The surface we are looking at belongs to a peptidoglycan-N-acetylglucosamine deacetylase from Bacteroidota. It runs from a largely greasy stretch at the start of the chain, past a tryptophan, to a patch of polar and basic side chains. A 71-residue minibinder lays its first helix across it.

Here is the target: MYLVKTPKVLKRTYPKYVWDFTSIEKTIYLTFDDGPTPEVTSWVLDELKKYNAKATFFCIGKNVEQHPDLFNHILAQEHAVGNHTYNHLNGWETKSFPYLKDVVKCSKVFQSTLFRPPYGKLTRFQAKAILSDYTIIMWDVLSADFDKNCSPEKCLKNVLQNAKKGSIVVFHDSLKAEKNLKYTLPKVLEHFTKLGFQFKAITN

And here is the starting binder: NLIAELNPDQLKTLAIFMYMQLKHDVSEFLERVEAGSGDTEEEKLEDLGFQAPRASVVKGLVSEYKKQVYN

Here is the predicted structure of the unmutated complex.
Amino acid sequence: MYLVKTPKVLKRTYPKYVWDFTSIEKTIYLTFDDGPTPEVTSWVLDELKKYNAKATFFCIGKNVEQHPDLFNHILAQEHAVGNHTYNHLNGWETKSFPYLKDVVKCSKVFQSTLFRPPYGKLTRFQAKAILSDYTIIMWDVLSADFDKNCSPEKCLKNVLQNAKKGSIVVFHDSLKAEKNLKYTLPKVLEHFTKLGFQFKAITN
Amino acid sequence: NLIAELNPDQLKTLAIFMYMQLKHDVSEFLERVEAGSGDTEEEKLEDLGFQAPRASVVKGLVSEYKKQVYN
């Protein structure tokens, strides 16, 4: 159960998180969670390069340790990276001290000032602690590419119908999302490029 | 009105999310009080730093959902 477009009331309830960017420029911020994943992440990098697009990758620390060369390719192609915990922990299902230890463990694998909680779930205390060292990046549009019950065409519509100037859009460079991602991402890139949009990485 | 733009399914999903957020924030607060983290009750409350959905927001979501479903 999830929301494709993040409601304004939710963004206003949590104003300390970054949900989108208020910009007059035609810019979309593509983000990819749960990588690096062999083959899938490489494919994403190749597609982004075709459009001179930059993106932000919220990487699982364990995956970075297992695939350091792929992680370095993300950086070499001038994308941004963010902390996604070391073990992909759910903040509502993990006690806060172990949760924060996992965030720190990820920071020892790679450095970033950007953080995104797995599942978009944090407690208040976890968030307060993380905000001291990180910008917490949520999103405006969820593609739902991870959802087996979401058709590839529906994933595409989720993005095309809801993304606008300044939107942060979520995809997953994971095996679970691969089918929907491979259908949707090229069409999203083509569509917004034709409309004069740029694709930028999130920076501080 | 920020809530009026949402259909009944979206209102239900948002209400469940905000309820679950509140539940976990309260659980965490209670665990911190029981564990004695921090120096005072006031410090523990401040450390919790409620970003839990305000009761008025949750109440508003439930009211709007009821209007859309039962009217």

All the structures and effects you will meet are computed, and none has been confirmed by experiment. We compare each variant with the reference, the best design up to that point.

We begin with p.Met20Glu, in the binder's first helix, where methionine rests against the target's Trp92. The modelled interaction gets much stronger, and this becomes the reference. Glutamate still touches Trp92, but contacts shift elsewhere. Binder Met18 replaces Phe17 against target Leu10, binder Asp47 forms a salt bridge with target Arg124, and binder Arg54 hydrogen-bonds to the backbone of target Thr13. The benefit may come from better seating overall.

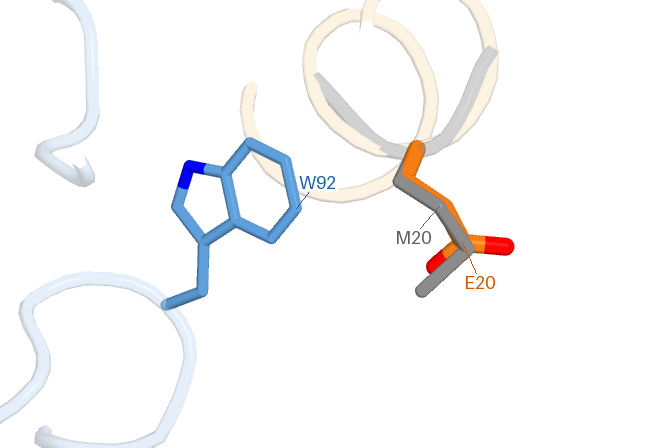
Here is p.Met20Glu beside target Trp92, with the old side chain gray, the new one orange and the target blue. These views use one predicted model apiece and draw its polar contacts as dashes; the text follows the consensus of the predictions, so the two can differ.

Now take p.Ser56Ala, in the second helix, where serine has no lasting target contact. The modelled interaction weakens sharply. Alanine makes no contact either, yet the binder shifts, reaching target Phe97 and Leu100 while losing Met18's contacts and the hydrogen bond from its Gln21 to target Trp92. Perhaps the serine supports the binder's own shape.

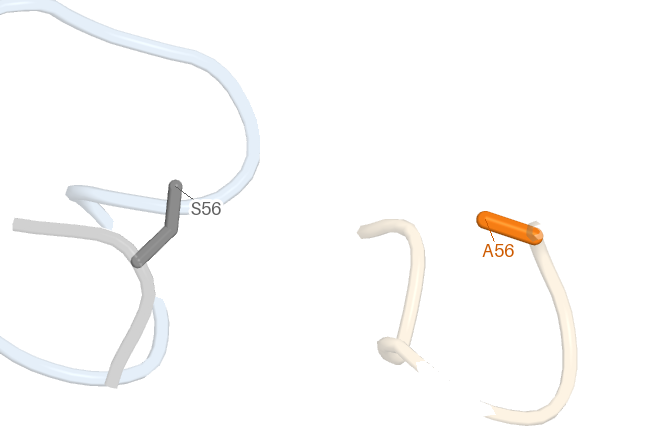
This is p.Ser56Ala, with the old binder overlaid on the new pose and no target residue near enough to draw.

In p.Arg54Gly, we remove the arginine that leans on target Thr13 and bonds to its backbone. The result is a weaker modelled interaction. Glycine reaches nothing, and binder Gln21 loses its bond to Trp92. Lost contacts and a floppier helix could both contribute.

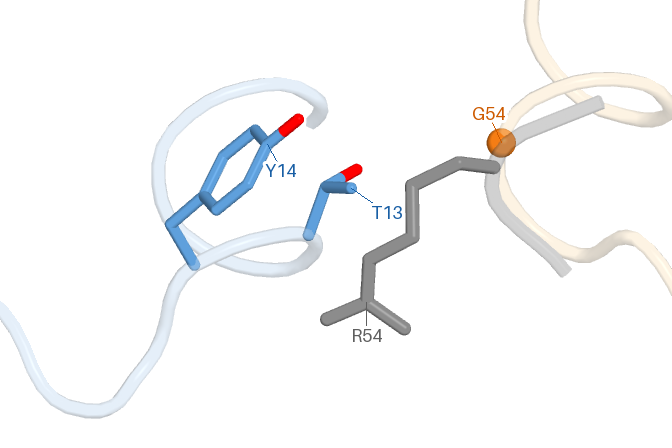
We see p.Arg54Gly with target Thr13 and Tyr14.

Next is p.Leu14Asp, at a first-helix leucine nestled among target Leu3, Pro7 and Leu10. The modelled interaction becomes far weaker. The binder can no longer be placed with confidence, probably because burying a charge among hydrophobic side chains is costly.

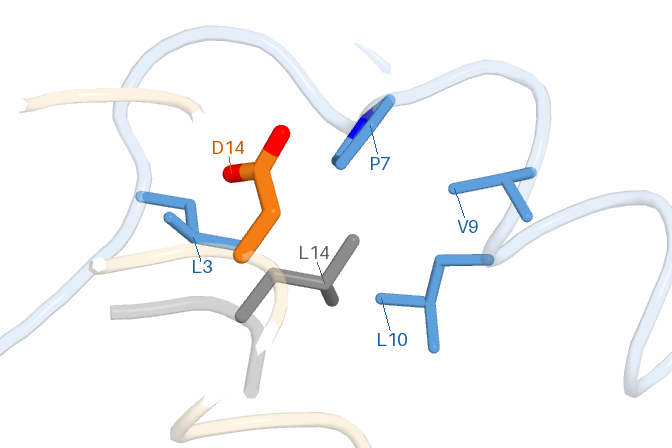
Target Leu3, Pro7, Val9 and Leu10 surround p.Leu14Asp.

In the binder's opening loop, p.Leu2Glu replaces a leucine touching target Lys8, Val9 and Arg12. The modelled interaction holds about steady, so we keep the reference. Glutamate stays against Lys8 and pairs with Arg12, while binder Ile3 picks up Val9. The salt bridge seems to offset the lost hydrophobic contact.

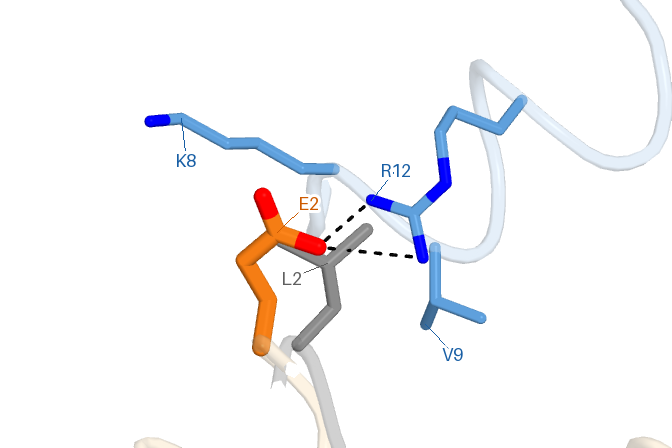
Here p.Leu2Glu appears with target Lys8, Val9 and Arg12.

The variant p.Pro53Ala/p.Tyr70Phe changes two second-helix residues, neither in regular contact with the target. Together they strengthen the modelled interaction, and both carry forward. Neither newcomer touches the target. Alanine suits a helix better than proline does, but we cannot assign the gain to either change.

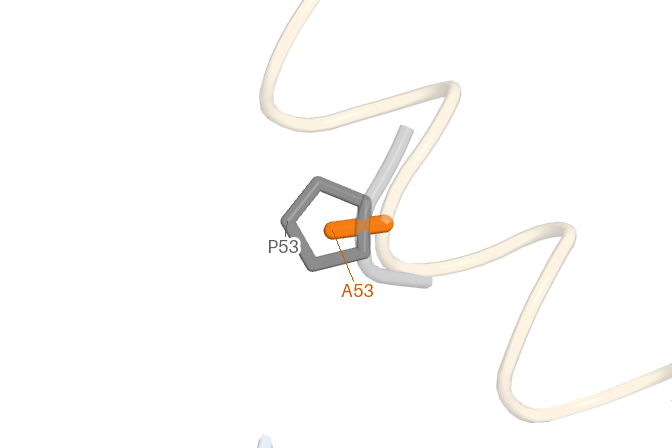
This view shows p.Pro53Ala, with no target residue close enough to include.

Along the same helix, p.Gly49Arg replaces a glycine with no settled target contact. The modelled interaction gets stronger, giving us a new reference. The arginine has no steady partner, but binder Asp47 gains a salt bridge to target Lys128, and Arg54 a hydrogen bond to target Tyr14. A firmer helix may position these neighbours better.

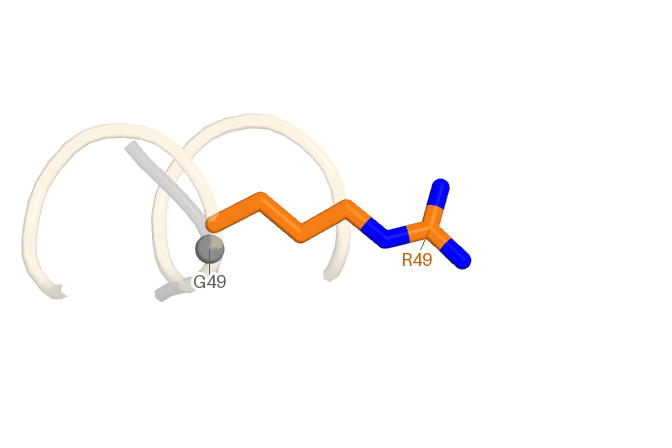
Here is p.Gly49Arg, too far from the target for any of its residues to be drawn.

Next door, p.Phe50Tyr adds a hydroxyl to a ring lying against target Tyr14 and Arg124. We see little change in the modelled interaction, and phenylalanine stays. Tyrosine keeps only Arg124. The bonds just gained to Lys128 and Tyr14 disappear, while Arg54 returns to the target's Thr13 backbone, so these arrangements may be roughly equivalent.

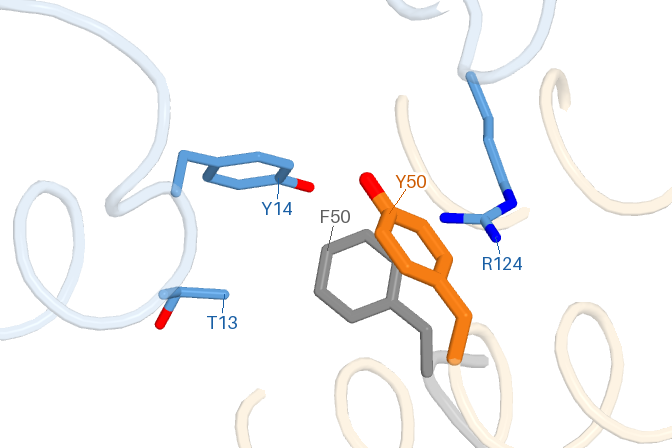
We see p.Phe50Tyr among target Thr13, Tyr14 and Arg124.

Back in the first helix, consider p.Glu28Lys. The glutamate hydrogen-bonds to target Ser96, Thr123 and the backbone of Phe125, and lies against the latter two residues. The modelled interaction weakens. Lysine only grazes Thr123, presumably because it cannot accept hydrogen bonds and brings positive charge to an already basic patch.

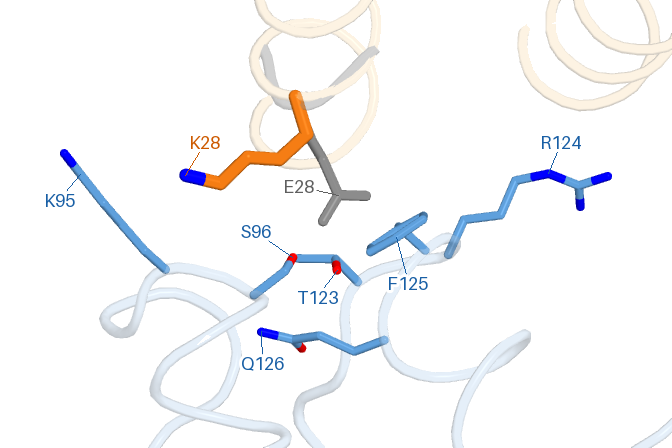
Target Lys95, Ser96 and Thr123 through Gln126 frame p.Glu28Lys.

With p.Leu6Tyr, we enlarge a loop residue that sits on target Pro7. The modelled interaction drops steeply. Tyrosine keeps Pro7 and even adds a hydrogen bond to the backbone of target Lys8, so the contacts do not explain the loss. The ring may fit the loop poorly.

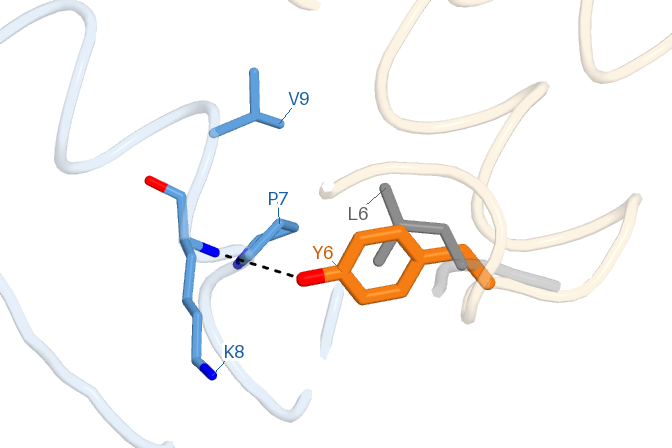
This is p.Leu6Tyr beside target Pro7, Lys8 and Val9.

Now for p.Leu2Phe/p.Gln21Arg. The leucine touches target Lys8, Val9 and Arg12, while the glutamine lies against Trp92 and hydrogen-bonds to it and to the Leu122 backbone. This pair gives a weaker modelled interaction. Phenylalanine keeps the leucine's partners. Arginine reaches target Tyr14 and Tyr17 but gives up the Trp92 hydrogen bond, and the second helix loses its bonds to Lys128 and Tyr14. Those losses may matter, though we cannot separate the two changes.

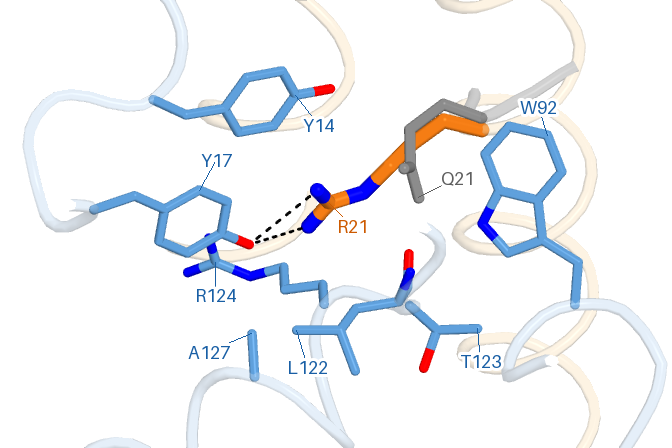
Here p.Gln21Arg is drawn with target residues including Tyr14, Tyr17, Trp92 and Leu122.

Further along the first helix, p.Arg32Leu replaces an arginine resting on target Phe125. The modelled interaction comes out weaker. Leucine still touches the ring, so contacts alone give no explanation, although arginine's flat, charged tip may suit an aromatic face better.

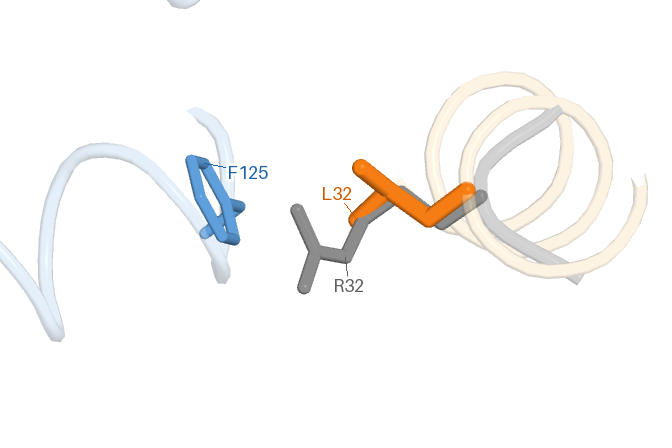
We see p.Arg32Leu against target Phe125.

Beside it, p.Glu31Ile changes a glutamate that forms a salt bridge with target Lys95. The modelled interaction is essentially unchanged, and the reference stands. Isoleucine finds no partner, while binder Phe50 gains target Thr13. The bridge apparently contributes little, perhaps because water competes for it.

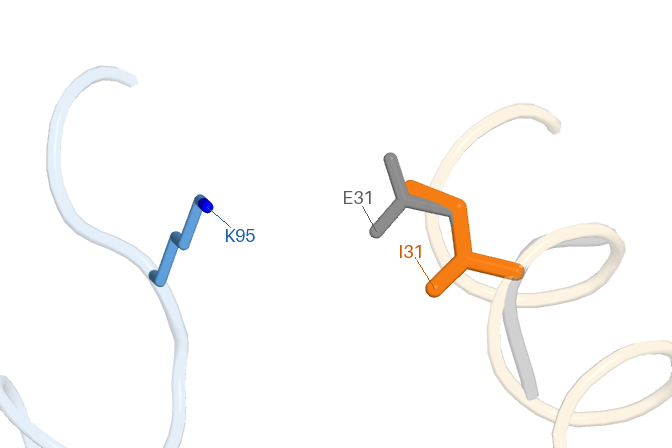
This view pairs p.Glu31Ile with target Lys95.

In the opening loop, p.Ile3Arg replaces an isoleucine that just brushes target Val9. Here the modelled interaction gets weaker. Arginine holds no contact, and binder Arg54 trades Tyr14 for the target's Thr13 backbone. The nearby target Lys8 and Arg12 may disfavor another positive charge.

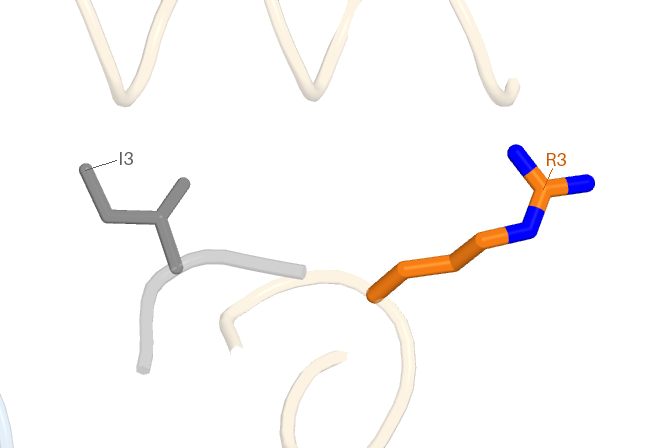
Here is p.Ile3Arg, with the old binder superimposed on the new pose and no target residue within drawing range.

In that same loop, p.Glu5His/p.Leu6Ala changes a glutamate skimming target Lys8 and the leucine on Pro7. The modelled interaction is much weaker. Neither replacement keeps a stable contact. Given the tyrosine result, position 6 may need leucine's size and shape, but the histidine could share responsibility.

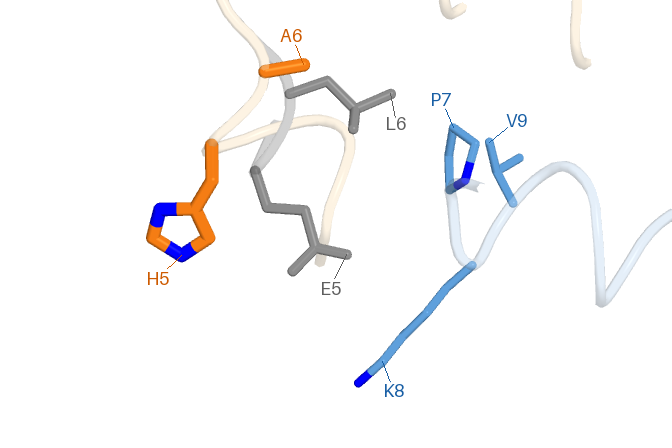
Both p.Glu5His and p.Leu6Ala appear with target Pro7, Lys8 and Val9.

Our best design, then, carries p.Met20Glu/p.Gly49Arg/p.Pro53Ala/p.Tyr70Phe, with a confidently modelled interface and a predicted interaction far stronger than at the start.

Here is its sequence: NLIAELNPDQLKTLAIFMYEQLKHDVSEFLERVEAGSGDTEEEKLEDLRFQAARASVVKGLVSEYKKQVFN

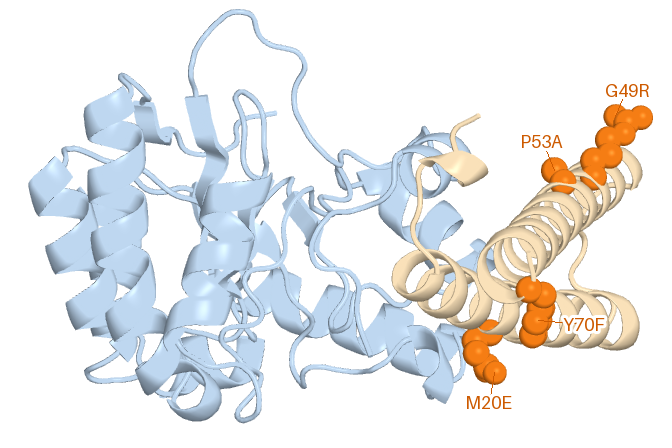
The whole final complex shows the target in pale blue, the binder in pale orange and the changed side chains as orange spheres.

So what does this target want? At its greasy end, the predictions favor leucines at binder positions 6 and 14, against target Pro7 and its hydrophobic neighbours. Around target Trp92, they favor glutamate over methionine at 20 and retain Gln21 as a hydrogen-bonding partner. The polar patch suits an acceptor, Glu28, with Arg32 on target Phe125. From the second helix, Asp47 meets the target's basic residues and Arg54 reaches its Thr13 and Tyr14. Away from the interface, the predictions favor Arg49, the Ala53 and Phe70 pair, and keeping Ser56. Positions 2, 31 and 50 tolerate the single changes tried. What the predictions tell us to avoid is an acid at 14, positive charge at 3 or 28, a bulky ring at 6, and stripping away the arginines at 32 and 54.